# Minibinder design against peptide deformylase

Target, peptide deformylase: MIRPIMTNRTFLSLPSSAATAADAQTAQDLLDTLAAHAHECVGMAANMIGTAKRIIVFDDEGTPRVMFNPEIVSRSGAYEAEEGCLSLPGSRRATRHRTIKVRFEDRDFQPREQTFAGFTAQIIQHEIDHCNGILI

Starting binder: DEIKAQLKNLAYYAKRYYKNTGNEEAKEYYEKLKKYMENGEITEEMIEFLEKVKKFINEKFKFF

Backbone model:
């Protein structure tokens, strides 16, 4: 189901809790909501639809991907980026890494570890910041 | 190898932006990236172009 976008900064500042397989509907709502905004948006964390769980969805070079409990376990190639969140005014600077290795559970809640690079890696880093309650 | 991965990554997002908006700059970037991917030669000109496209993508796409 497509969900309304959360704009309350107090809520968005709360760190999100670990997700479980019981959160499958939230992951589907995230996919549906991201697809409804596909003309302008490439990634979304669950707190943006009002559910403070560690779930992200993003466009992985044309494949919509879900990560439960994403964790960056290694990173390299630091650079500065300026990023905007559609639910927040303005833009903010962030340190990003060109290459990241991410540990997560997939849509079937199976543990995965995968390396991402480029703009795709930047998307993932932005959404993990939201999971940590960072207003970016 | 890393350059080829960057070309593919940027070509995808440039193409997506062109398809979504009809933006002529995105179309030009996508077509030029495709040509670089076909040729395989790494030049200073290509590297400068990759940085230009990265800036464009960061400017045009937003997050939630």

All structures and effects on binding described here come from computational prediction, not from experiment.

## The binder's tail and first helix

Trial 1 mutates the binder's terminal phenylalanine 64 to arginine. The ring lies in a largely nonpolar target pocket that includes Ile5, Met44, Met48 and Leu86. Predicted affinity is lower. Arginine reaches the same residues and adds a hydrogen bond to target His37, but this probably does not repay the cost of burying a charge.

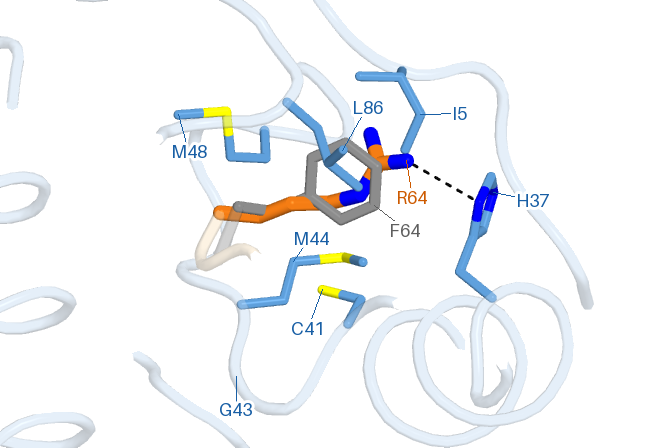
Phenylalanine 64 to arginine, with the old side chain in gray, the new one in orange and target residues, including His37, Met44, Met48 and Leu86, in blue. Each close-up shows one of several predicted models, with close polar atoms joined by dashes; the text goes by what most predictions agree on, which may be fewer bonds.

Trial 2 changes tyrosine 12 to asparagine in the binder's first helix. The tyrosine rests against target Asp59, Glu61 and Gly62, hydrogen bonding to Asp59 and the Gly62 backbone. The mutation is predicted to diminish binding. Asparagine touches and hydrogen bonds to Glu61 alone, apparently too short to reach the other partners.

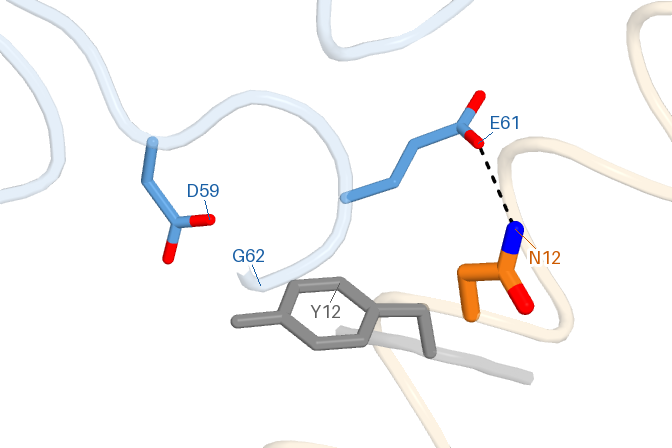
Tyrosine 12 to asparagine, beside target Asp59, Glu61 and Gly62.

Trial 3 mutates neighboring tyrosine 13 to phenylalanine. This tyrosine contacts target Glu61, Phe119 and Ile123, and hydrogen bonds to Thr120 and the Asp59 backbone. The change is favored by the calculation and enters the working design. Phenylalanine gives up the hydrogen bonds but stays against Phe119 and Ile123 and touches Asp59. This greasy patch may suit a plain ring better than a hydroxyl that must shed water.

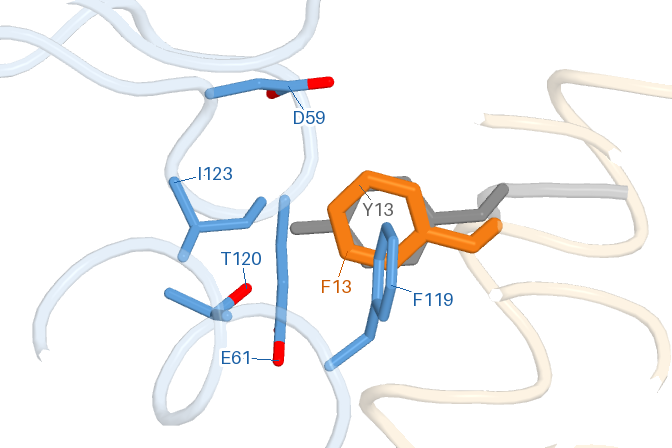
Tyrosine 13 to phenylalanine, with target Asp59, Phe119, Thr120 and Ile123.

Trial 4 changes the binder's tyrosine 12 to phenylalanine, at the position that hydrogen bonds to target Asp59 and the Gly62 backbone. The variant is predicted to bind much more weakly. The ring still meets Glu61 and Gly62, but the hydrogen bonds are gone. Together with trial 2, this suggests that the site needs both tyrosine's reach and its hydroxyl.

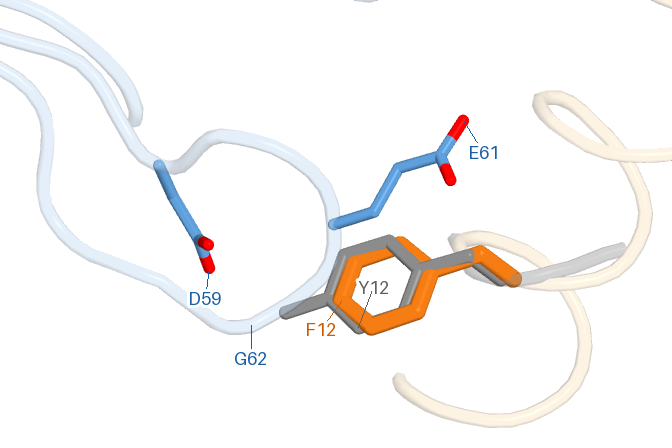
Tyrosine 12 to phenylalanine, beside target Asp59, Glu61 and Gly62.

## The third helix and the tail

Trial 5 mutates asparagine 58 to aspartate in the binder's third helix. The asparagine hydrogen bonds to target Gln122 and the Glu82 backbone. This is expected to reduce affinity sharply. Aspartate only grazes target Phe119 and Gln122, probably because its side chain cannot donate a hydrogen bond and brings negative charge near an acidic stretch.

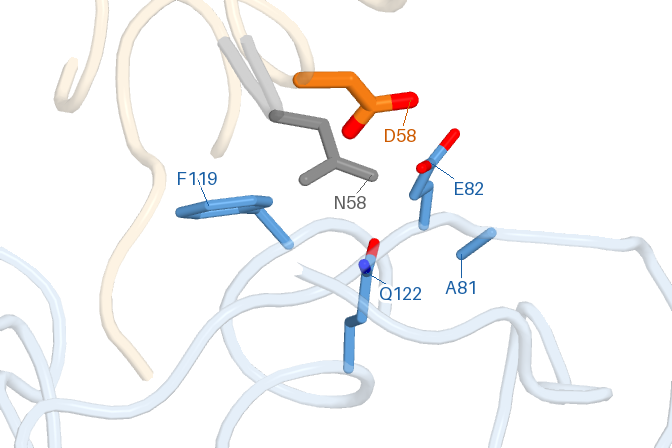
Asparagine 58 to aspartate, with target Glu82, Phe119 and Gln122.

Trial 6 changes the binder's phenylalanine 64 to asparagine. The working design's tail is modelled in a shifted position, with this ring against target residues including Val42, Phe119, Ile123 and His126. The mutation is disfavored by the calculation. Asparagine settles instead by target Met44, Met48 and Leu86, hydrogen bonding to the Leu86 and Ser87 backbones. Those bonds may not make up for the lost aromatic packing.

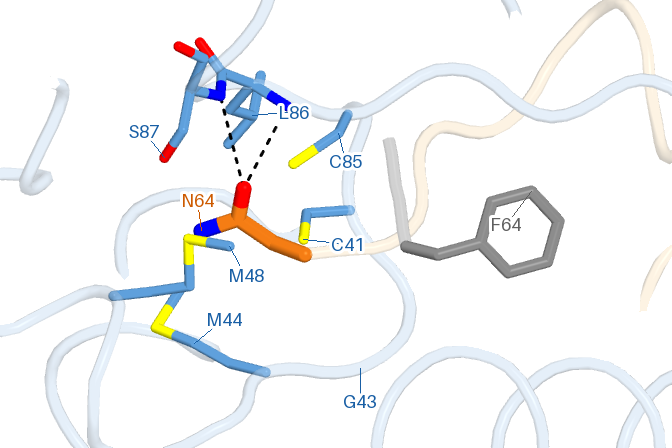
Phenylalanine 64 to asparagine, with the old binder laid onto the new pose near target Met44, Met48, Leu86 and Ser87.

Trial 7 mutates lysine 54 to tyrosine in the third helix, where the lysine touches target Tyr79 and sits near positively charged Arg98. Predicted affinity is higher, and the working design takes on Tyr54. The ring lies against target Arg98 and Gly118, plausibly replacing repulsion with packing. The binder's tail also returns to its earlier placement, so the gain may not be wholly local.

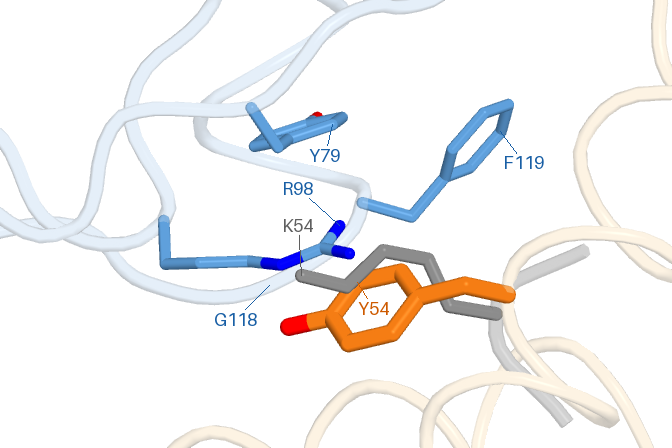
Lysine 54 to tyrosine, with target Tyr79, Arg98, Gly118 and Phe119.

Trial 8 combines glutamate 51 to asparagine, asparagine 58 to histidine and phenylalanine 61 to aspartate. On the target, the glutamate pairs with Arg98, the asparagine bonds to Gln122 and the Glu82 backbone, and the phenylalanine covers Val42 and Phe119. The set is strongly disfavored by the calculation. Binder His58 keeps the Glu82 bond but not the one to Gln122, while Asn51 and Asp61 hardly reach the target. Placing a charge by a nonpolar patch is one likely cost, though no mutation is tested alone.

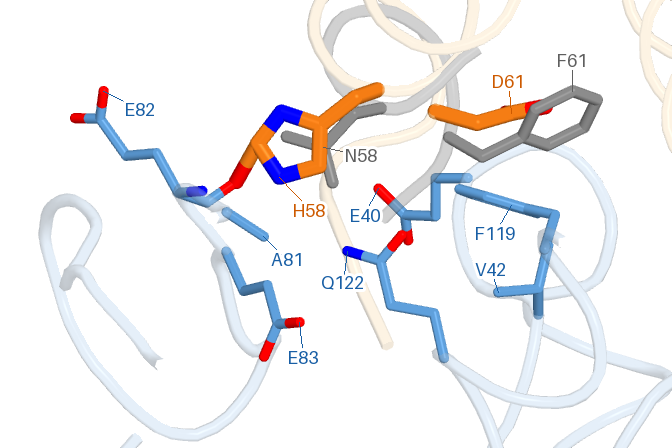
Asparagine 58 to histidine and phenylalanine 61 to aspartate, with target Val42, Glu82, Phe119 and Gln122.

## The tail pockets and the first helix's polar contacts

Trial 9 changes the binder's arginine 16 to valine, lysine 62 to isoleucine and phenylalanine 63 to glutamate. The arginine forms a salt bridge with target Asp59, the lysine's backbone pairs with target Glu40 and Val42, and the ring fills the target pocket around Phe119, Ile123 and His126. Predicted affinity is far lower. The calculation cannot place this binder reliably, so its contacts offer no explanation. Losing the salt bridge and putting a charge into the pocket are both plausible causes.

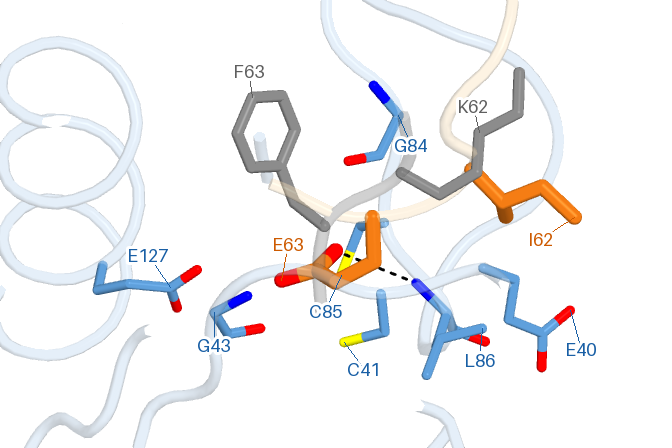
Phenylalanine 63 to glutamate and lysine 62 to isoleucine, with target Glu40, Cys41, Gly84 and Leu86.

Trial 10 changes the binder's asparagine 9 to serine, phenylalanine 63 to methionine and phenylalanine 64 to asparagine. The asparagine hydrogen bonds to target Glu61, Thr120 and the Phe119 backbone, while the rings occupy the target's Ile123 and Met48 pockets, respectively. The combination is predicted to boost binding, and all three mutations are carried forward.

Serine keeps the Phe119 backbone bond, and methionine fills much the same pocket as the ring it replaces. Binder Asn64 lies against target Met44 and Met48 and bonds to the Leu86 backbone. Since that mutation was disfavored alone in trial 6, either its companions outweigh it or it fits better in this setting.

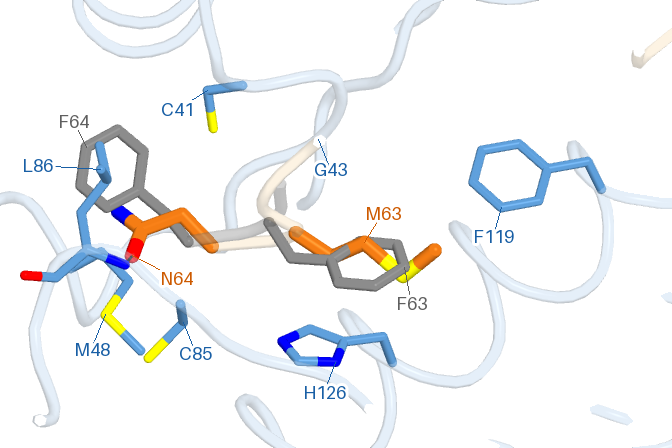
Phenylalanine 64 to asparagine and phenylalanine 63 to methionine, with target Met48, Leu86, Phe119 and His126.

Trial 11 mutates lysine 8 to arginine, arginine 16 to glutamine and tyrosine 17 to phenylalanine, all in the binder's first helix. The lysine pairs with target Glu61 and the arginine with target Asp59 and the Ala38 and Cys41 backbones, while the tyrosine has no lasting contact. The variant is predicted to bind far more weakly. Binder Arg8 keeps its salt bridge and Phe17 stays off the interface, but Gln16 loses hold of the target, making it the likeliest, though unproven, cause.

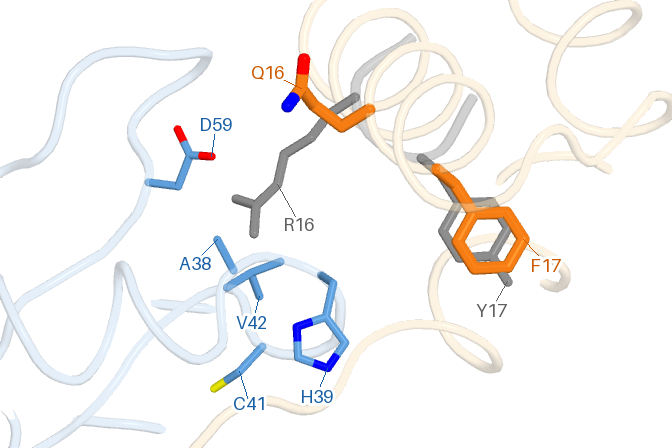
Arginine 16 to glutamine and tyrosine 17 to phenylalanine, with target Ala38, Cys41 and Asp59.

Trial 12 changes asparagine 20 to leucine farther along that helix, where the amide hydrogen bonds to the backbone of target Ala38. Predicted affinity is essentially unchanged, and the working design keeps Asn20. Leucine leans on target Ala38 and His39, perhaps trading an exposed hydrogen bond for packing of similar worth.

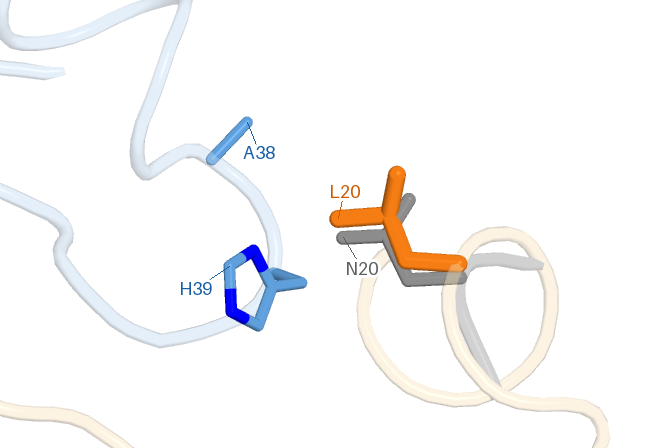
Asparagine 20 to leucine, beside target Ala38 and His39.

Trial 13 combines the binder mutations glutamine 6 to tyrosine, serine 9 to tyrosine and arginine 16 to methionine. The glutamine and serine both bond to the backbone of target Phe119, and the arginine pairs with target Asp59. The set is expected to reduce affinity greatly. No trustworthy bound arrangement emerges. The large rings may crowd the target backbone, and methionine cannot form the salt bridge.

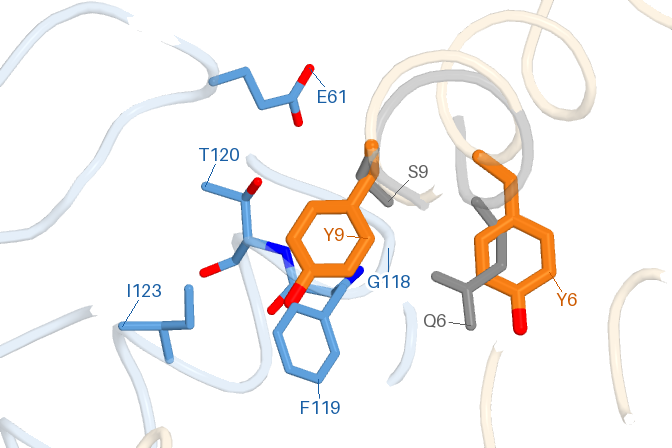
Serine 9 to tyrosine and glutamine 6 to tyrosine, with the variant laid onto the earlier design's pose near target Glu61, Gly118, Phe119 and Thr120.

Trial 14 mutates the binder's arginine 16 to lysine. The arginine engages target Asp59 and the Ala38 and Cys41 backbones. Predicted binding stays about level, so Arg16 remains. Lysine loses the Cys41 bond but retains the others, suggesting that a positive charge reaching Asp59 matters more than arginine's particular shape.

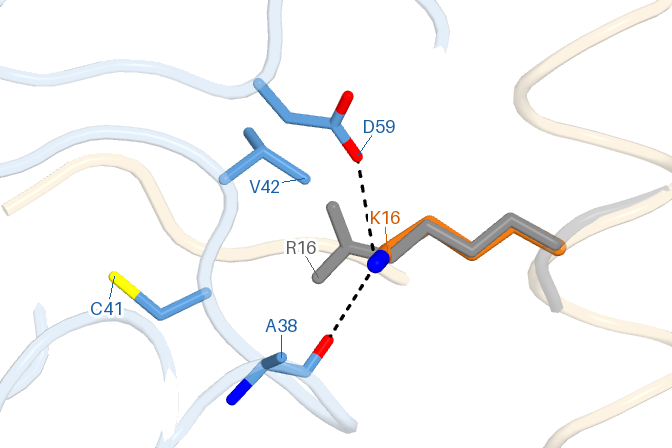
Arginine 16 to lysine, with target Ala38, Cys41, Val42 and Asp59.

## Around target Arg98, Phe119 and Glu61

Trial 15 changes glutamine 6 to glutamate in the binder's first helix, plus isoleucine 47 to tryptophan and isoleucine 57 to leucine in its third. The glutamine touches target Gly118 and the Phe119 backbone, Ile47 makes no consistent contact, and Ile57 rests on target Phe119. The combination is expected to enhance affinity and becomes the working design. Glutamate forms a salt bridge with target Arg98, tryptophan lies against the same arginine, and leucine preserves the Phe119 contact. Engaging Arg98 probably helps, although the credit cannot be divided.

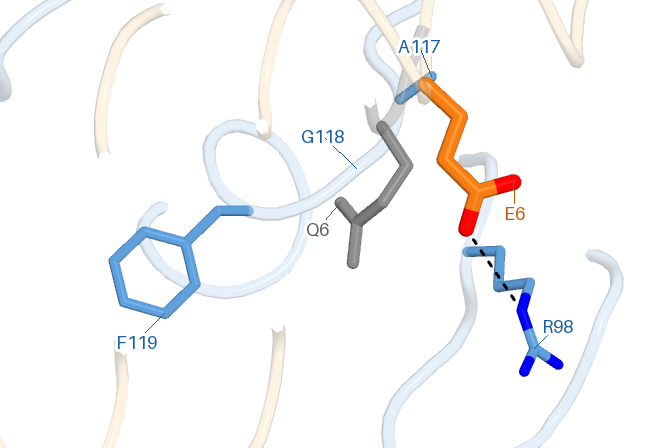
Glutamine 6 to glutamate, with target Arg98, Ala117, Gly118 and Phe119.

Trial 16 mutates the binder's serine 9 to glutamate. The serine now nestles against target Gly118, hydrogen bonding to Thr120 and the backbones of Ala117, Phe119 and Thr120. The mutation is predicted to diminish binding substantially. Glutamate keeps most of these bonds but sits close to target Glu61, and binder Glu6 loses its packing against target Arg98 and Gly118. Repulsion and added bulk probably both contribute.

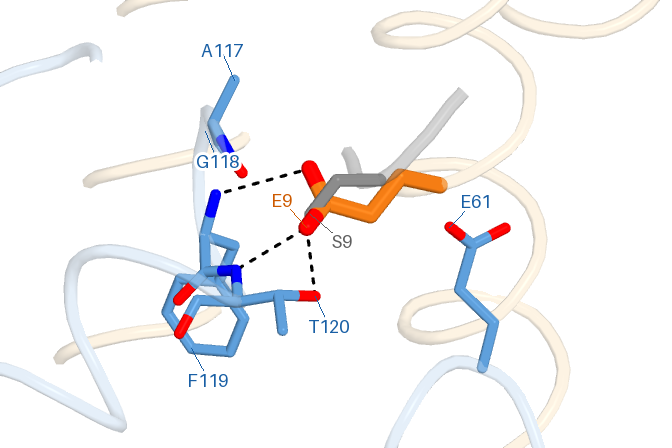
Serine 9 to glutamate, with target Glu61, Ala117, Phe119 and Thr120.

Trial 17 changes the binder's phenylalanine 13 to methionine, tyrosine 54 to arginine and asparagine 58 to alanine. On the target, the phenylalanine touches Val42, Asp59, Phe119, Thr120 and Ile123, the tyrosine meets Tyr79, Gly118 and Phe119, and the asparagine bonds to Gln122. Predicted affinity is much lower. Methionine retains only Val42 and Phe119, arginine puts positive charge back near target Arg98, and alanine loses the hydrogen bond. Any of these could contribute.

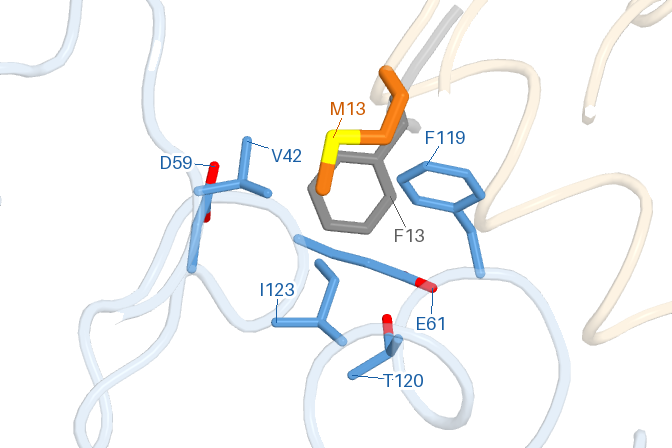
Phenylalanine 13 to methionine, with target Val42, Asp59, Phe119 and Ile123.

Trial 18 mutates the binder's lysine 8 to alanine. The lysine forms a salt bridge with target Glu61. The calculation finds little difference, and Lys8 stays. Alanine scarcely reaches Glu61, so the salt bridge seems to add little, perhaps because water competes for both charges.

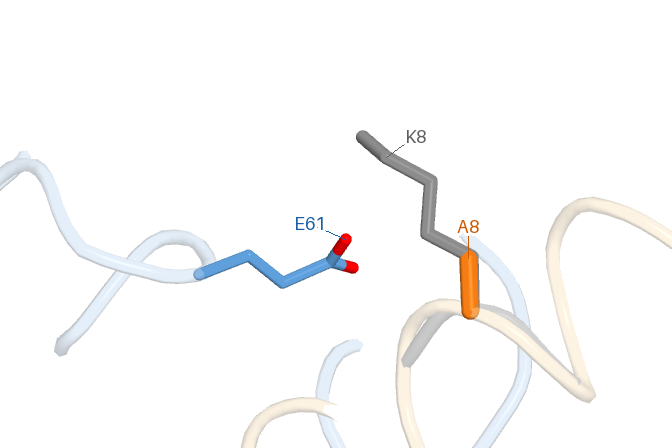
Lysine 8 to alanine, beside target Glu61.

## The whole interface

The best design comes from trial 15 and is predicted to bind far more tightly than the starting binder. Its new residues are Glu6, Ser9, Phe13, Trp47, Tyr54, Leu57, Met63 and Asn64.

Final binder: DEIKAELKSLAYFAKRYYKNTGNEEAKEYYEKLKKYMENGEITEEMWEFLEKVYKFLNEKFKMN

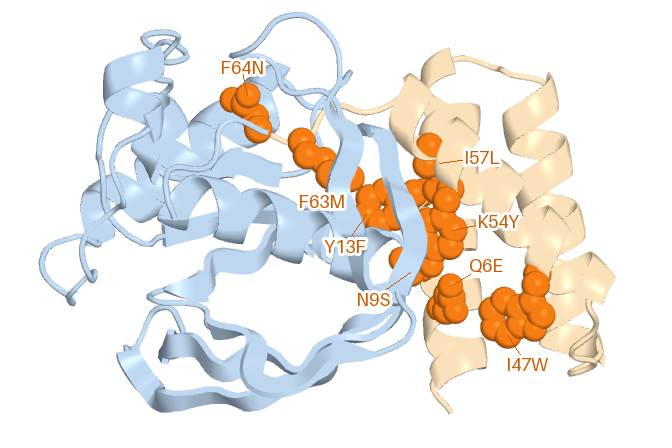
The final complex, with the target in pale blue, the binder in pale orange and the side chains that differ from the start as orange spheres.

The predictions favor a binder that surrounds target Phe119 and nearby Val42 and Ile123 with nonpolar side chains, here the binder's Phe13, Leu57, Phe61 and Met63. The tail's backbone hydrogen bonds to the target's, and it ends in a neutral side chain at position 64, where asparagine is favored only alongside other mutations.

Around this core, the favored designs have tyrosine at binder position 12 and a positive charge at 16, both reaching target Asp59. They also carry a small, neutral polar residue at 9 and asparagine at 58. Near target Arg98, the calculation prefers tyrosine to lysine at 54, and favors an acid at 6 and tryptophan at 47 as part of a set. Binder positions 8 and 20 tolerate the substitutions tried.

The predictions argue against removing the binder's Tyr12 hydroxyl, placing acids at 9 or 58, or putting positive charge at 54 or 64. Less certainly, since the evidence comes from combined mutations, they also disfavor acids at 61 or 63, bulky rings at 6 and 9, and an uncharged residue at 16.